Side-chain replacements in a minibinder against an excisionase family protein

A tyrosine on one of the target's helices marks the binding site, next to a stretch of strand and loop rich in arginine. The target is an excisionase family DNA binding protein from Streptomycetaceae, and the binder is an 80-residue minibinder that meets it mainly through its first helix. All structures and outcomes here come from computed predictions of the interface, with no affinity measured.

Target sequence: MATKEQATNNEFMSPKELAELLGLPLSSVYGFNAEGTAPRRVRLGRHIRYRRADVEAWLDRHVVDGGAK

Starting binder sequence: ENEREEDLVFMLRDELGDKNWNRLEREVRDLILSGASKEATKNFIKRSLLRLAPNLRPASEKVMEPLAEAVYEWVKRKLQ

Backbone model:
Amino acid sequence: MATKEQATNNEFMSPKELAELLGLPLSSVYGFNAEGTAPRRVRLGRHIRYRRADVEAWLDRHVVDGGAK
Amino acid sequence: ENEREEDLVFMLRDELGDKNWNRLEREVRDLILSGASKEATKNFIKRSLLRLAPNLRPASEKVMEPLAEAVYEWVKRKLQ
């Protein structure tokens, strides 16, 4: 089961695509950015994009339990 | 501060498209130049965003307030 079209574009996502990945409304991504808690963004001119690797790193950091076992 | 506001404006511009964004920017500029208060102008921005960006309609004031602030400050800075 191969999907050729998605393999080359999965590295970058728009704010809307990030919301879809997270299962959240787009307004939540706006909220993350307003609070300074969004994943590291890439500015491409006037466009905001997120690298998948940065989103994954961001998700790992938002396990805020800190040392709980 | 400026960087977070710029990010929000860039996101909004992508959401609205250039035509809708340019109209909003002009309307906000006209309100500011006409002497409208910051509060009144931000309320206009919030209503405009909800009309123009359907994906924001579930947004709470917690989200809408910083968006309106970012648009207001962006336009105000361009007037200087």

Each mutant is compared with the parent sequence, meaning the best design so far. Replacements are always in the binder.

The first mutant has aspartate in place of Arg13 and valine in place of Leu56. Predicted affinity decreases. On helix 1, Asp13 turns a like-charge pairing with target Arg46 into a salt bridge, while the shorter loop residue Val56 keeps target Tyr30 but loses Ser27. The lost packing may outweigh the better charge match, though neither replacement is tested alone.

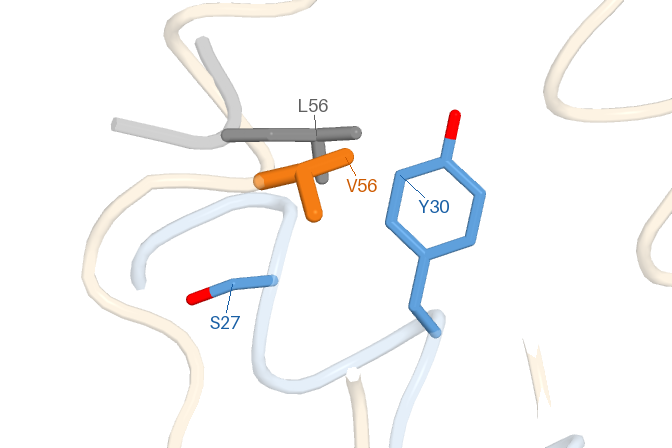
Valine in place of Leu56 near target Ser27 and Tyr30, with the old side chain gray, the new one orange and target residues blue. Here and below, any dashes link polar atoms that lie close in one sampled model; a bond that most other predictions lack is treated as absent in the text.

With serine in place of both Glu1 and Phe10, the predicted effect is negative. Glu1 has no lasting contact, whereas Phe10 lies against target Arg43, Arg46 and Ile48. The mutant cannot be placed reliably on the target, and removal of the ring is the likelier cause.

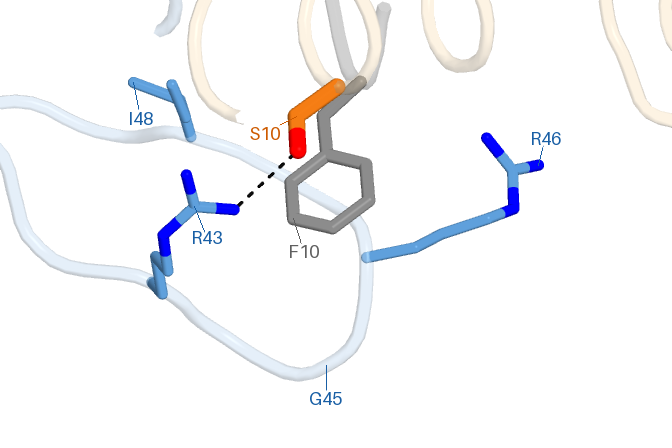
Serine in place of Phe10, with target Arg43, Arg46 and Ile48.

Alanine in place of Glu6, together with leucine in place of Asp7, sharply decreases predicted affinity. In the parent, both acids pair with target Arg43, and Asp7 also pairs with Arg41 and touches Ile48. No dependable binding mode remains, suggesting that these arginines need a negative partner.

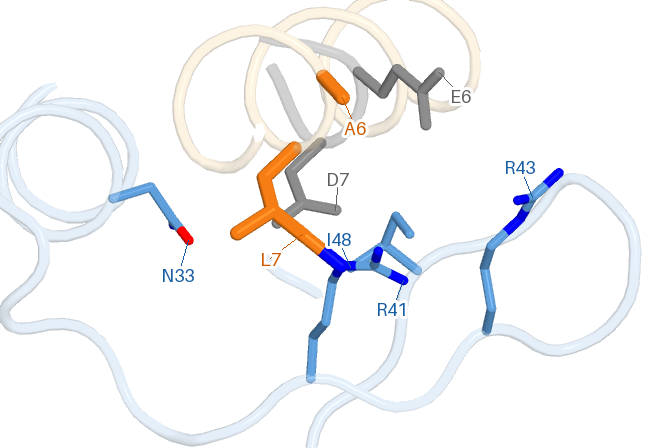
Alanine in place of Glu6 and leucine in place of Asp7, with target Arg41, Arg43 and Ile48.

Tyrosine in place of Leu8 has a strongly negative predicted effect. The leucine rests against Asn33 and Ala34 on the target helix, where a larger ring may not fit. The mutant's placement is too uncertain to confirm this.

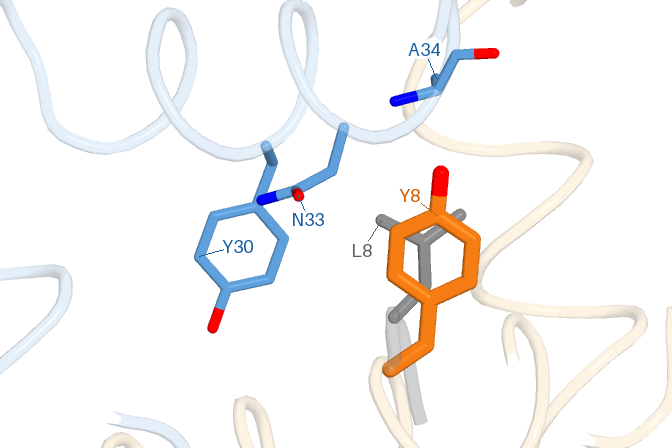
Tyrosine in place of Leu8, beside target Tyr30, Asn33 and Ala34.

Next come glutamine in place of Glu6 and tyrosine in place of Asp14, and predicted affinity decreases greatly. The parent's Glu6 forms a salt bridge with target Arg43, while Asp14 pairs with target Arg49 and hydrogen-bonds to His47. With both charges removed, the modelled complex is unreliable, and either replacement could be responsible.

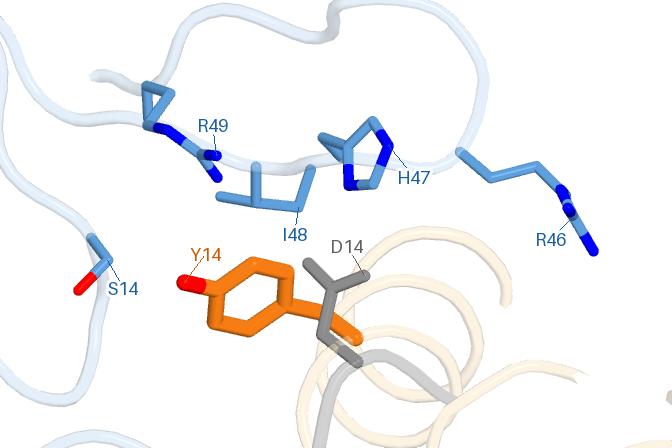
Tyrosine in place of Asp14, near target His47 and Arg49.

For aspartate in place of Phe10, the predicted effect is negative. Asp10 gains a salt bridge to target Arg43 and still touches Ile48, but the packing against Arg43 and Arg46 disappears. Binder Glu3 and Glu6 also lose their bonds to Arg43, so the new acid may compete with existing partners.

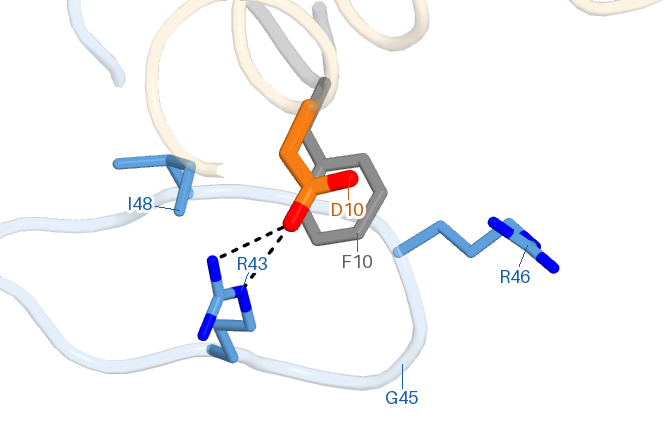
Aspartate in place of Phe10, with target Arg43, Arg46 and Ile48.

Serine in place of Asp14 and isoleucine in place of Glu15 bring a large decrease in predicted affinity. Glu15 only grazes target Leu26 and Tyr30, so losing Asp14's bonds to target His47 and Arg49 seems more important. There is no trustworthy mutant structure to check.

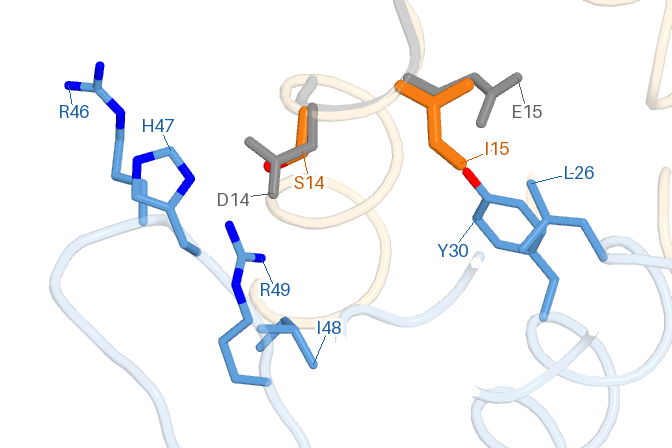
Serine in place of Asp14 and isoleucine in place of Glu15, laid onto the parent's pose near target Leu26, Tyr30, His47 and Arg49.

With only threonine in place of Asp14, the predicted effect is strongly negative. The binder again has no well-defined position. This isolates residue 14, where a short neutral side chain apparently cannot stand in for the carboxylate serving target His47 and Arg49.

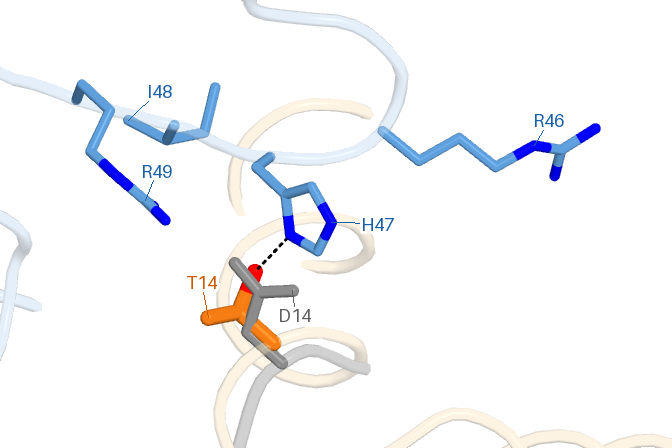
Threonine in place of Asp14, near target His47 and Arg49.

Predicted affinity decreases with leucine in place of Phe10 and proline in place of Val63. Leu10 keeps the ring's packing partners, and position 63 stays at the interface margin, but other contacts go, including binder Glu3's hydrogen bond to target Arg43. Leucine may fill the space less well, or proline may disturb helix 4.

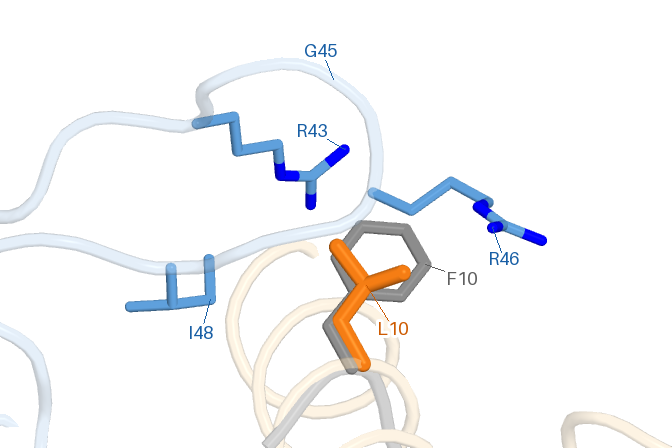
Leucine in place of Phe10, with target Arg43, Arg46 and Ile48.

With glutamate in place of Asp14, predicted affinity increases. Glu14 preserves the hydrogen bond to target His47 and the salt bridge to Arg49, and now also packs against His47. The extra methylene probably lets the same charge reach its partners with closer contact. This mutant becomes the parent sequence.

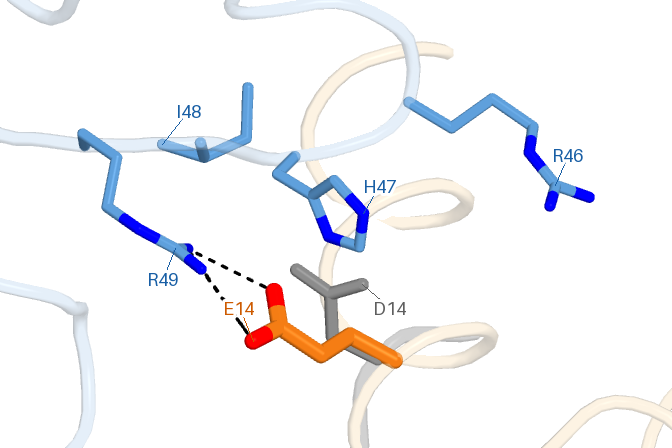
Glutamate in place of Asp14, near target His47 and Arg49.

Isoleucine in place of Leu12, combined with lysine in place of Pro58, has a negative predicted effect. Ile12 still meets target Tyr30, and loop position 58 loses only a faint contact with target Ser27. These contacts do not explain the decrease.

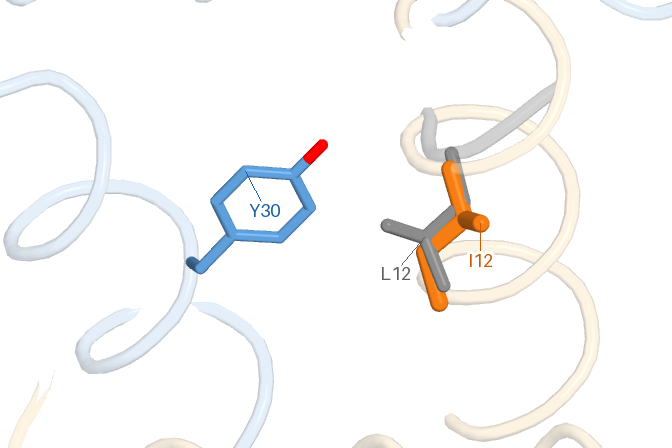
Isoleucine in place of Leu12, beside target Tyr30.

Aspartate in place of Glu15 leaves predicted affinity about unchanged. In this parent, Glu15 hydrogen-bonds to target Tyr30, which the shorter Asp15 hardly reaches. Binder Pro58 gains a backbone hydrogen bond to target Ser27, while binder Arg4 and Leu8 lose some packing. The changes may balance, and Glu15 stays.

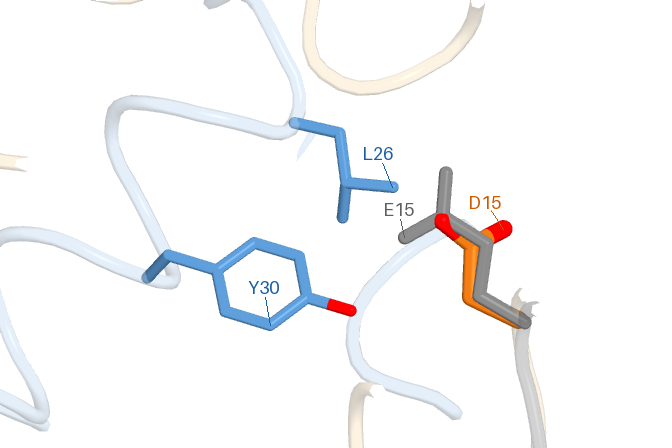
Aspartate in place of Glu15, with target Leu26 and Tyr30.

Glutamine in place of Glu6, now on its own, decreases predicted affinity. The salt bridge to target Arg43 becomes a hydrogen bond. Because the side chains are similar in size, the charge itself appears to matter.

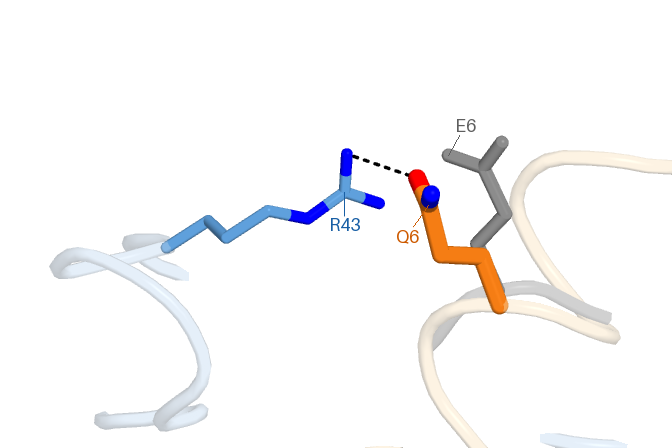
Glutamine in place of Glu6, beside target Arg43.

Phenylalanine in place of Leu12 and threonine in place of Val63 have a positive predicted effect. Phe12 brings an aromatic ring against target Tyr30, and Thr63 settles against target Ser27, which valine only brushed. Elsewhere in the binder, Leu8 reaches target Tyr30, Glu15 pairs with target Lys16 and Leu56 meets target Leu26, although some packing on target Asn33 and Ala34 is lost. The credit cannot be divided here, and both replacements enter the parent sequence.

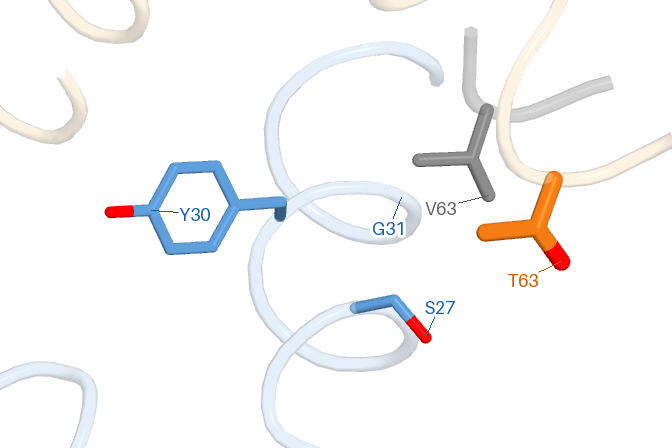
Threonine in place of Val63, with target Ser27, Tyr30 and Gly31.

With tyrosine in place of Phe10 and leucine in place of Phe12, predicted affinity decreases steeply. Both positions keep their partners, but binder Leu8 leaves target Tyr30 and binder Leu56 loses its backbone hydrogen bonding to target Ser27. The cost may lie in a shift of the wider interface.

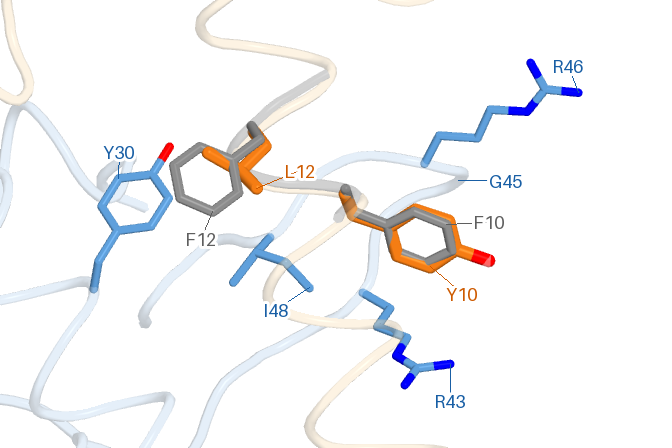
Tyrosine in place of Phe10 and leucine in place of Phe12, with target Tyr30, Arg43, Arg46 and Ile48.

Tyrosine in place of Phe10, paired instead with aspartate in place of Asn55, has a roughly neutral predicted effect. Tyr10 covers the same target residues as phenylalanine, and loop residue Asp55 gains a salt bridge to target Lys16. Both may matter little, or the bridge may offset a cost of the tyrosine. Neither is carried forward.

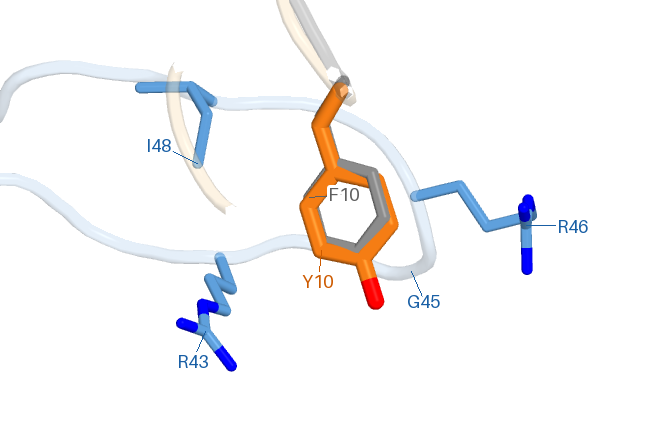
Tyrosine in place of Phe10, with target Arg43, Arg46 and Ile48.

For isoleucine in place of Met11, the predicted effect is strongly negative. Met11 nestles among target Pro15, Tyr30, Asn33 and Ile48, with a backbone hydrogen bond to Tyr30. The mutant yields no convincing complex, plausibly because a shorter, beta-branched side chain cannot follow flexible methionine into this pocket.

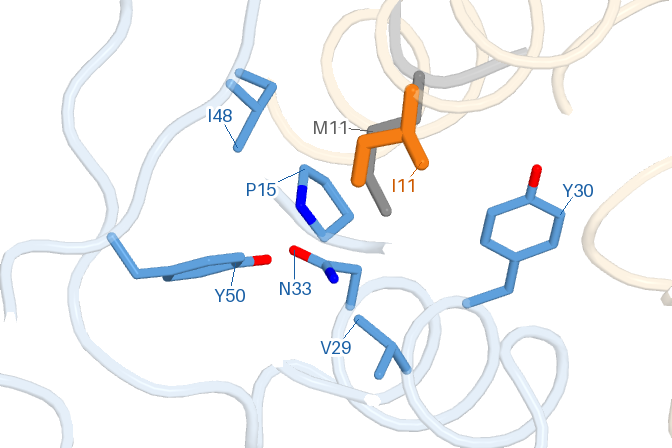
Isoleucine in place of Met11, among target Pro15, Tyr30, Asn33 and Ile48.

Leucine in place of Phe12, with no other replacement, decreases predicted affinity. Leu12 still touches target Tyr30, but binder Leu8 again loses that tyrosine and binder Leu56 its hydrogen bonding to target Ser27. Regained packing on target Asn33 and Ala34 does not compensate. Phe12 thus contributes in its own right, perhaps by seating the helix and loop together, and is retained.

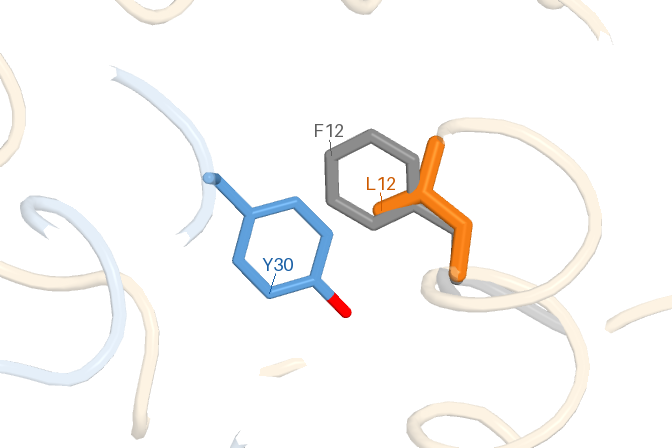
Leucine in place of Phe12, beside target Tyr30.

The best design has glutamate in place of Asp14, phenylalanine in place of Leu12 and threonine in place of Val63. Its interface is modelled with confidence, and predicted affinity increases greatly over the start.

Final binder sequence: ENEREEDLVFMFREELGDKNWNRLEREVRDLILSGASKEATKNFIKRSLLRLAPNLRPASEKTMEPLAEAVYEWVKRKLQ

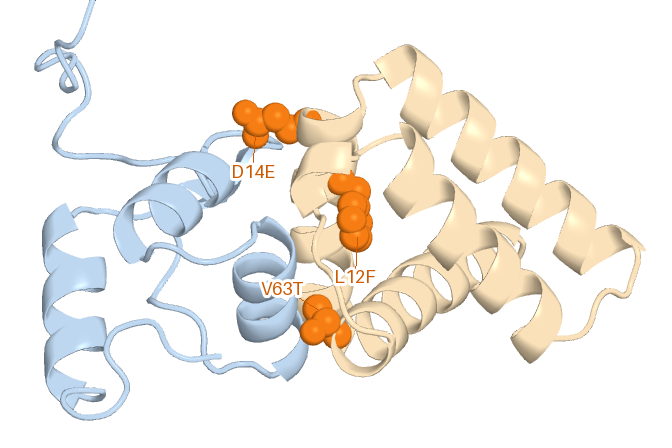
The final complex, with the target pale blue, the binder pale orange and side chains that differ from the start as orange spheres.

Against this target, the predictions favor a helix that combines acids with closely fitted hydrophobic groups. Binder Glu6 and Asp7 face the target's Arg41 and Arg43 patch, and position 14 needs an acid, preferably glutamate, for target His47 and Arg49. Between them, binder Phe10 covers target Arg43, Arg46 and Ile48, while Met11 fills the neighboring pocket. Binder Leu8, an aromatic Phe12, Leu56 and Leu67 surround target Tyr30. The binder's loop backbone and Thr63 engage target Ser27, although threonine's separate contribution is untested.

The predictions disfavor neutralizing the acids that face the arginines, or placing a bulky tyrosine at position 8 or a branched isoleucine at position 11. They also argue against trading packing for charge, since the mutants that gain a salt bridge while giving up packing at position 10 or 56 have lower predicted affinity.